Client: The target is the C-terminal oligomerisation domain-containing protein of a bacterial glycosyl-hydrolase 97, with this sequence: MPGSEIGEFAAYARRKGDTWFLTVMCGPQAKTIRVPLSFLGDGQYKAVLVRDKAGDDAAVEIEHVTHQRSDTLTMELRAGGGFLGRFSRPQ

The starting minibinder is: LEEEVKKIMNSGALAKLLKEQGADVKFPEVEILSIIFDEEDNLLFVKARYYDKKLKKNITMYPMFEKIDGKYILVNFALSV

Where do they meet?

Consultant: The binder lays its four strands against a mostly strand-built face of the target. The target offers hydrophobic side chains, including Phe21, Met25, Val48, Val50, Val60, Ile62 and Leu84, a glycine stretch from Gly80 to Gly82, and charged residues such as Lys46, Asp52, Asp57 and Arg86. Every structure and binding effect here is computed, not measured.

Client: What happens with phenylalanine 45 to isoleucine and serine 80 to isoleucine in the binder?

Consultant: This design is predicted to bind better and becomes the parent, the basis for further substitutions. Binder Ser80 hydrogen-bonds to the backbone of target Cys26 and Gly80, whereas isoleucine packs against Met25, Gly80 and Gly81. Binder Ile45 keeps target Val50 but gives up the phenylalanine's reach to Val48 and Ile62. The added nonpolar packing at 80 may outweigh the losses, though neither substitution is tested alone.

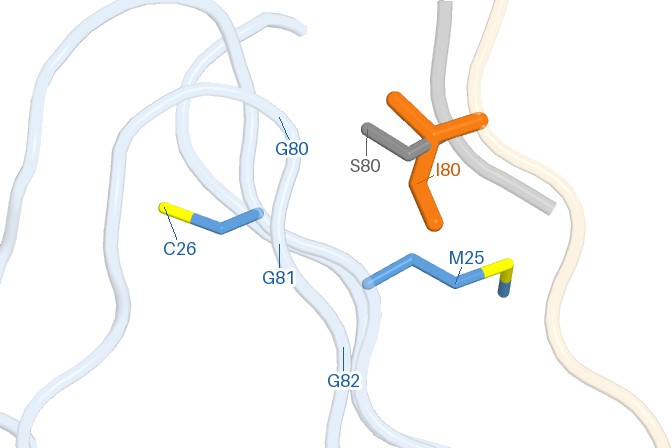
Serine 80 to isoleucine near target Met25, Cys26 and Gly80 to Gly82, with the old side chain gray, the new one orange and target residues blue. The close-ups each come from a single predicted structure, whose polar contacts are dashed; the description keeps to bonds found in a majority of the models.

Client: And isoleucine 36 to leucine, tyrosine 62 to phenylalanine and leucine 79 to glutamate?

Consultant: Predicted binding is far weaker, so the parent stays. Binder Tyr62 hydrogen-bonds to target Asp52 and the Gly82 backbone. Phenylalanine, lacking the hydroxyl, keeps only packing on Val60 and Leu84. Binder Leu36 also loses target Val60, while position 79 only grazes Met25 either way. The missing hydroxyl is a plausible cause, but is not isolated.

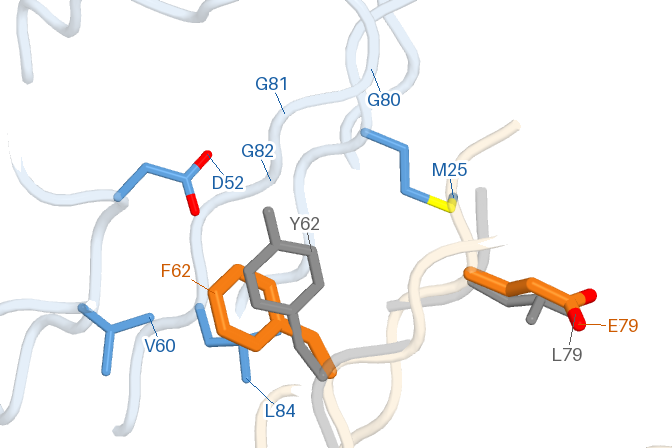
Tyrosine 62 to phenylalanine and leucine 79 to glutamate, with target Met25, Asp52, Val60, Gly82 and Leu84.

Client: How about glutamate 40 to leucine, lysine 47 to leucine and isoleucine 80 to leucine?

Consultant: That is expected to be a far weaker binder. The parent's Lys47 forms a salt bridge with target Asp52 and a hydrogen bond to the Asp57 backbone. Leucine can do neither and rests on Ala58 and Ala59. Binder Tyr62 also loses its hydrogen bond to target Gly82. Positions 40 and 80 keep their partners, so suspicion falls on position 47.

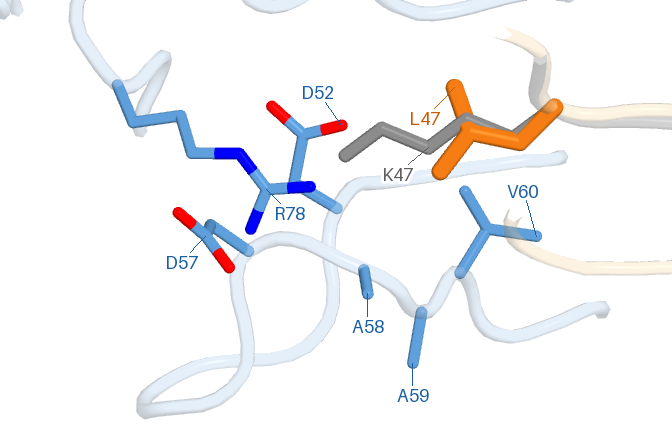
Lysine 47 to leucine, with target Asp52, Asp57 to Val60 and Arg78.

Client: What of isoleucine 36 to glycine, lysine 47 to isoleucine and phenylalanine 77 to tyrosine?

Consultant: It is predicted to bind far worse, and its placement on the target is too uncertain to read new contacts. Glycine removes the side chain that covers target Val60 and Ile62, and isoleucine removes the charge facing Asp52. Either could hurt. The parent's Phe77 is only marginally in contact.

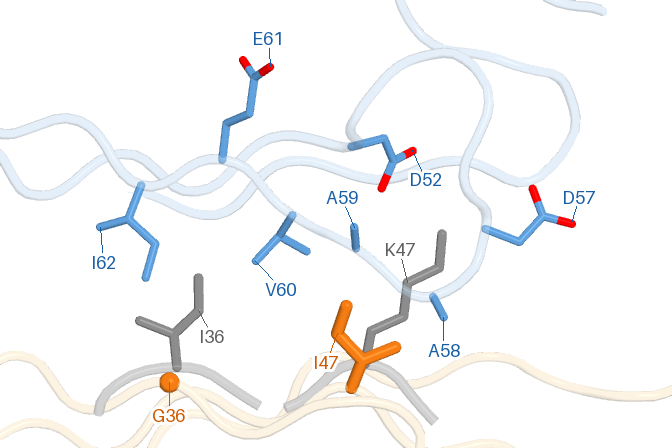
Lysine 47 to isoleucine and isoleucine 36 to glycine, with target Asp52, Asp57, Val60 and Ile62.

Client: Aspartate 41 to asparagine, with leucine 79 to phenylalanine?

Consultant: Predicted binding is weaker. In the parent, binder Asp41 forms salt bridges with target Lys46 and Arg86. Neutral asparagine retains only the packing on Val48, and binder Glu40 slips off target His64. Phe79, like the leucine, hardly reaches Met25. Lost charge pairing may contribute, but the two substitutions cannot be separated.

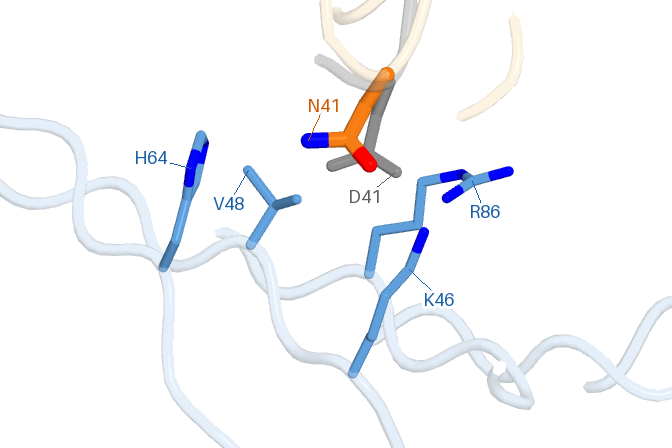
Aspartate 41 to asparagine, with target Lys46, Val48, His64 and Arg86.

Client: What does lysine 47 to leucine do alongside alanine 78 to glutamate?

Consultant: The design is expected to be a far weaker binder, with no reliable pose to inspect. It again removes the partner of target Asp52. It also puts a larger, charged side chain where binder Ala78 sits against target Met25, which probably suits that nonpolar spot poorly.

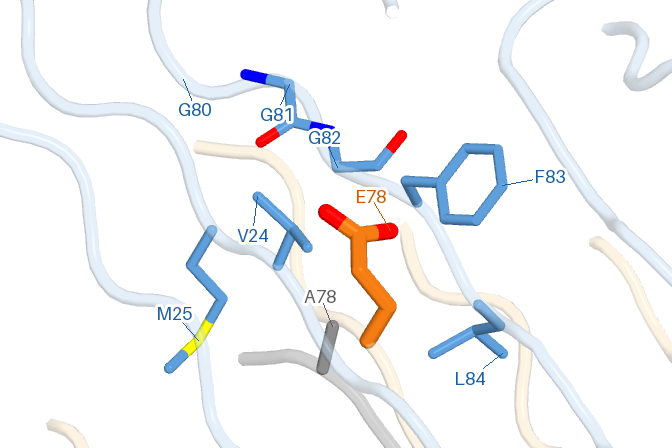
Alanine 78 to glutamate, with target Val24, Met25 and Gly80 to Leu84.

Client: And glutamate 40 to aspartate with leucine 43 to glutamine?

Consultant: Predicted binding is far weaker, and here too the bound arrangement is uncertain. The parent's Leu43 lies against target Val48 and Arg86, and its Glu40 against His64. A polar glutamine may be a poor cover for the valine, though shortening residue 40 could also matter.

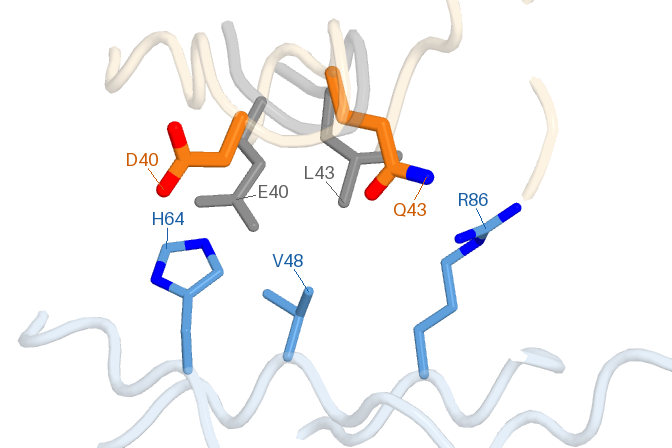
Leucine 43 to glutamine and glutamate 40 to aspartate, with target Val48, His64 and Arg86.

Client: How do lysine 47 to methionine and glutamate 66 to glutamine fare?

Consultant: They give a design predicted to bind far worse. Methionine has roughly lysine's shape and packs on target Ala58, Ala59 and Val60, but the bonds to Asp52 and Asp57 vanish. Binder Gln66 only brushes target Arg86, where glutamate forms a salt bridge. Nonpolar contact apparently cannot make up for these lost interactions.

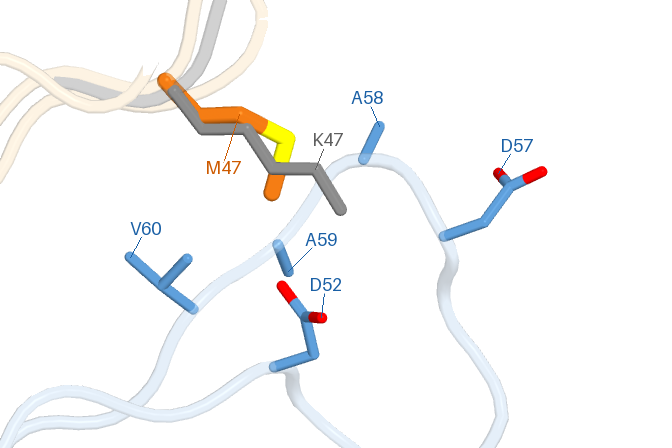
Lysine 47 to methionine, with target Asp52 and Asp57 to Val60.

Client: What about alanine 15 to proline?

Consultant: This is expected to be a stronger binder, and it becomes the parent. Position 15, in the binder's second helix, has no stable contact with the target before or after, so the contacts do not explain the gain. Proline restricts the backbone and might influence the binder's own shape, but that is conjecture.

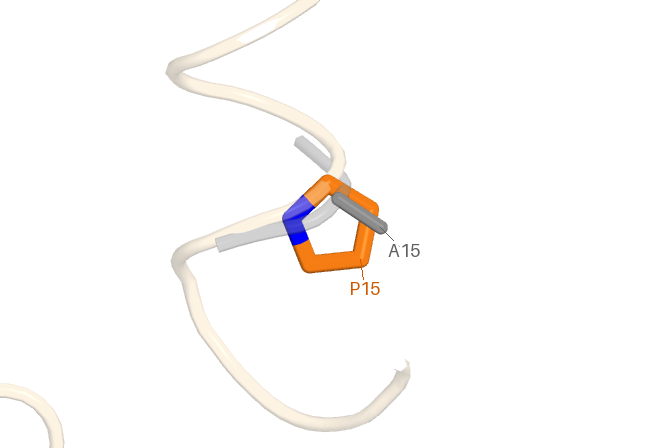
Alanine 15 to proline, with no target residue near enough to draw.

Client: Asparagine 10 to glutamate, aspartate 41 to glutamate and phenylalanine 77 to tyrosine?

Consultant: Predicted binding is stronger, and all three carry forward into a new parent. Binder Glu41 keeps the salt bridges to target Lys46 and Arg86 and the contact with Val48, and its longer chain also packs on Lys46. Binder Tyr77 skims target Tyr12 as well as Thr23 and Leu84, while Glu10 stays off the interface. The extra reach at 41 may help, but the credit belongs to the set.

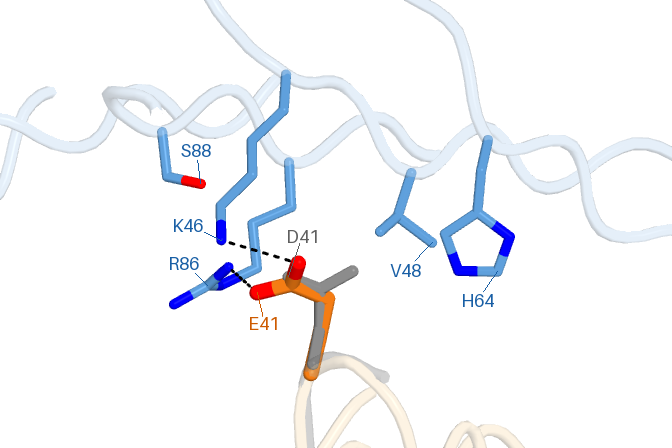
Aspartate 41 to glutamate, with target Lys46, Val48, His64, Arg86 and Ser88.

Client: What does alanine 78 to leucine do?

Consultant: It is predicted to bind worse, so the parent stays. Alanine touches only target Met25, while leucine also reaches Val24, Gly82 and Leu84. However, binder Tyr62 loses its packing on target Gly81 and Gly82 and its hydrogen bond to the Gly82 backbone. The larger side chain seems to crowd the tyrosine, so added contact in one place costs a better fit next door.

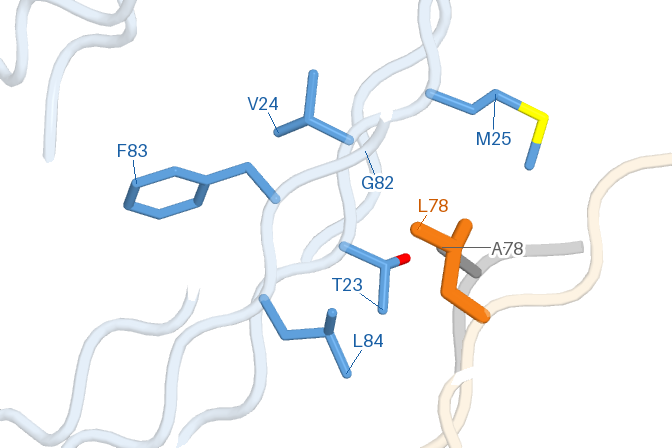
Alanine 78 to leucine, with target Thr23 to Met25 and Gly82 to Leu84.

Client: And serine 34 to histidine together with alanine 78 to leucine?

Consultant: Again, predicted binding is weaker. Binder Ser34 hydrogen-bonds to the backbone of target Ala58. Histidine bonds to the Val60 backbone instead and packs on Ala59 and Val60. Leu78 behaves as before, with binder Tyr62 losing the same glycine contacts, and the histidine does not offset it.

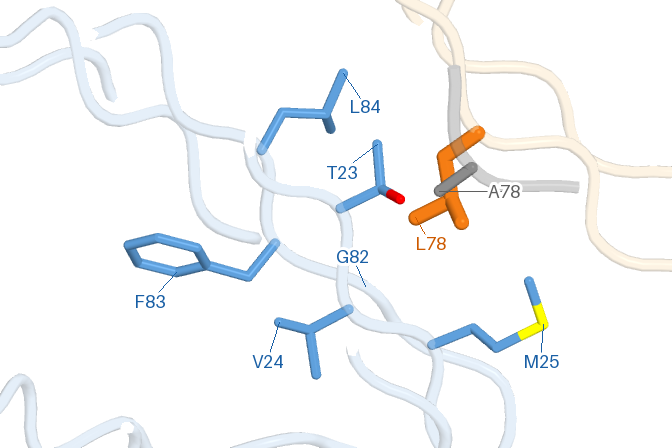
Alanine 78 to leucine in the design with His34, beside target Val24, Met25, Gly82 and Leu84.

Client: What about serine 11 to glutamate with serine 34 to histidine?

Consultant: Predicted binding is about the same, and the parent is kept. Binder His34 makes the same exchange of backbone partners, Tyr62 loses touch with target Leu84, and position 11 has no lasting target contact. Histidine therefore looks tolerated, which points to Leu78 as the liability in the previous design.

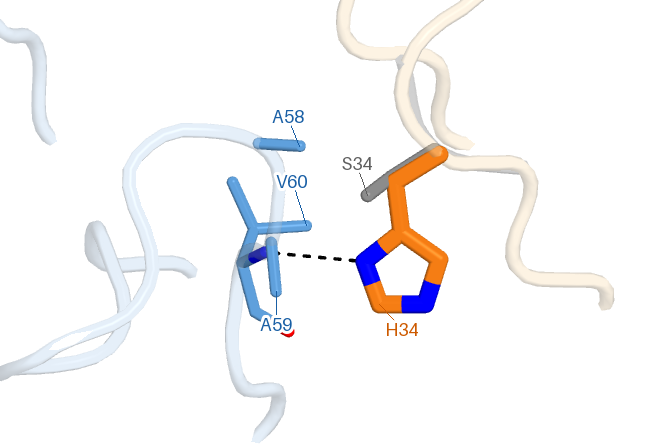
Serine 34 to histidine, with target Ala58, Ala59 and Val60.

Client: Glutamate 41 to methionine and isoleucine 45 to valine?

Consultant: The design is expected to bind about as well as the parent, which stays. Binder Val45 still meets target Val50. Met41 keeps target Val48 but loses the salt bridges to Lys46 and Arg86, so these appear dispensable here. Perhaps methionine's nonpolar length compensates in a way that asparagine cannot, though the contacts do not show it.

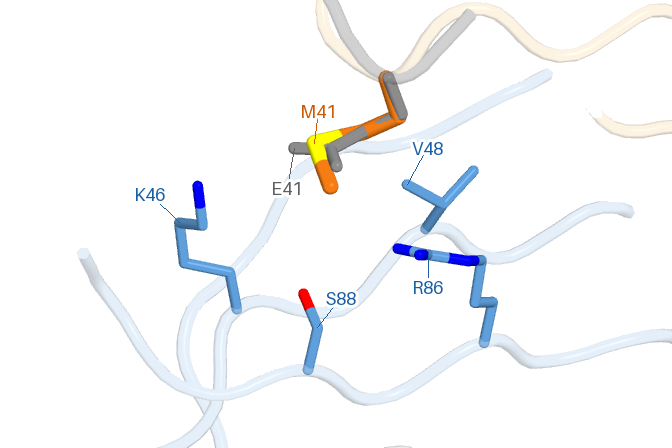
Glutamate 41 to methionine, with target Lys46, Val48, Arg86 and Ser88.

Client: How about serine 34 to histidine, asparagine 76 to leucine and alanine 78 to leucine?

Consultant: That combination is predicted to bind worse. Binder Asn76 hydrogen-bonds to target Thr23 and the backbone of Leu22 and Gly85, whereas leucine only packs, on Phe21, Thr23 and Leu84. His34 again finds target Val60. With Leu78 present, binder Tyr62 loses its bond to target Gly82, and the salt bridge from binder Arg49 to target Asp57 goes too.

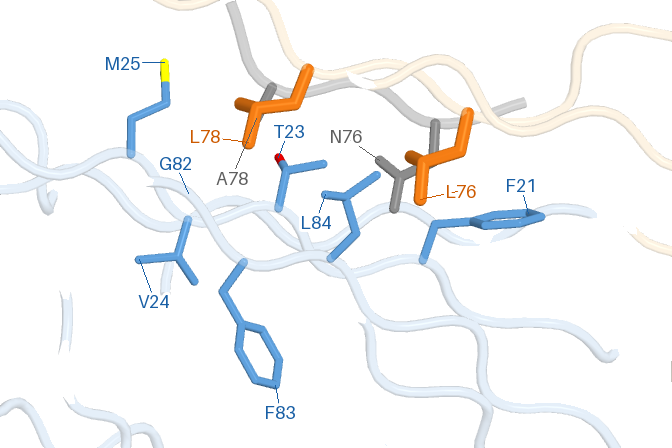
Asparagine 76 to leucine and alanine 78 to leucine, with target Phe21, Thr23, Met25, Gly82 and Leu84.

Client: And serine 34 to methionine, tyrosine 62 to valine and leucine 79 to serine?

Consultant: Predicted binding is far weaker. Binder Val62 reaches only target Leu84, abandoning the tyrosine's contacts with Asp52, Val60, Gly81 and Gly82. Met34 trades a backbone hydrogen bond for packing on target Ala59 and Val60, and Ser79 remains peripheral. Binder Ile36, Arg49 and Ile80 lose contacts too. As with phenylalanine, losing the tyrosine is the likeliest cause, though not an isolated one.

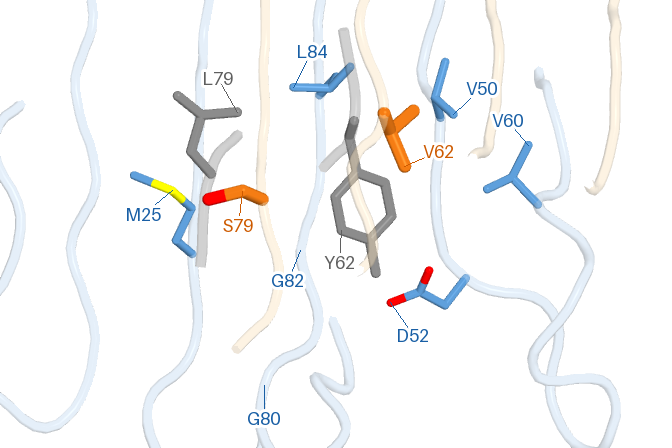
Tyrosine 62 to valine and leucine 79 to serine, with target Met25, Asp52, Val60, Gly82 and Leu84.

Client: What about asparagine 76 to leucine with alanine 78 to leucine?

Consultant: This is expected to be a weaker binder than the parent. Leu76 again swaps hydrogen bonds for packing, and Leu78 spreads onto target Thr23, Gly82 and Leu84. Binder Tyr62 loses target Gly81, and binder Met64 loses Leu84, consistent with crowding. Since Leu78 alone is unfavorable, the effect of Leu76 remains unclear.

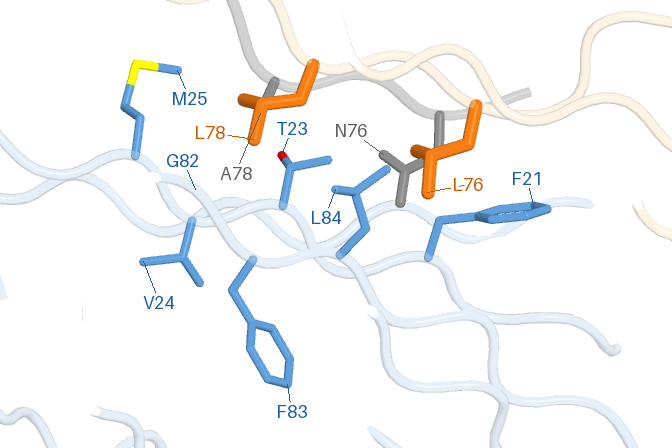
Asparagine 76 to leucine and alanine 78 to leucine in the design with Ser34, beside target Phe21, Thr23, Met25 and Leu84.

Client: Which design is best overall?

Consultant: The current parent, which carries Glu10, Pro15, Glu41, Ile45, Tyr77 and Ile80. It is predicted to bind far better than the starting design, with a confidently modelled interface.

Its sequence is: LEEEVKKIMESGALPKLLKEQGADVKFPEVEILSIIFDEEENLLIVKARYYDKKLKKNITMYPMFEKIDGKYILVNYALIV

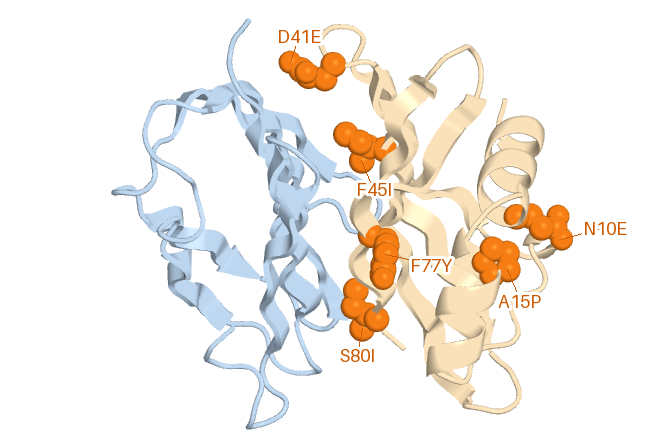
The whole final complex, with the target pale blue, the binder pale orange and side chains that differ from the start as orange spheres.

Client: So what does this target want from a binder?

Consultant: The predictions favor a polar core with closely fitted nonpolar packing around it. Binder Lys47 and Tyr62 both engage target Asp52 and hydrogen-bond to nearby backbone. Every design replacing either is predicted to bind far worse, although always with other substitutions present.

Around them, the favored binder has Ile36 on target Val60 and Ile62, Leu43 on Val48, isoleucine or valine at 45 on Val50, and Ile80 by Met25 and the glycine stretch. Position 78 should stay small. Binder Glu66 pairs with target Arg86, and Asn76 bonds to Thr23 and neighboring backbone, though neither is tested alone. Position 41 accepts glutamate or methionine, position 34 accepts serine or histidine, and Pro15 is favored without touching the target.

The predictions argue against removing the charge at 47 or the hydroxyl at 62, making the hydrophobic contacts polar, and adding bulk at 78 that crowds the binder's own Tyr62.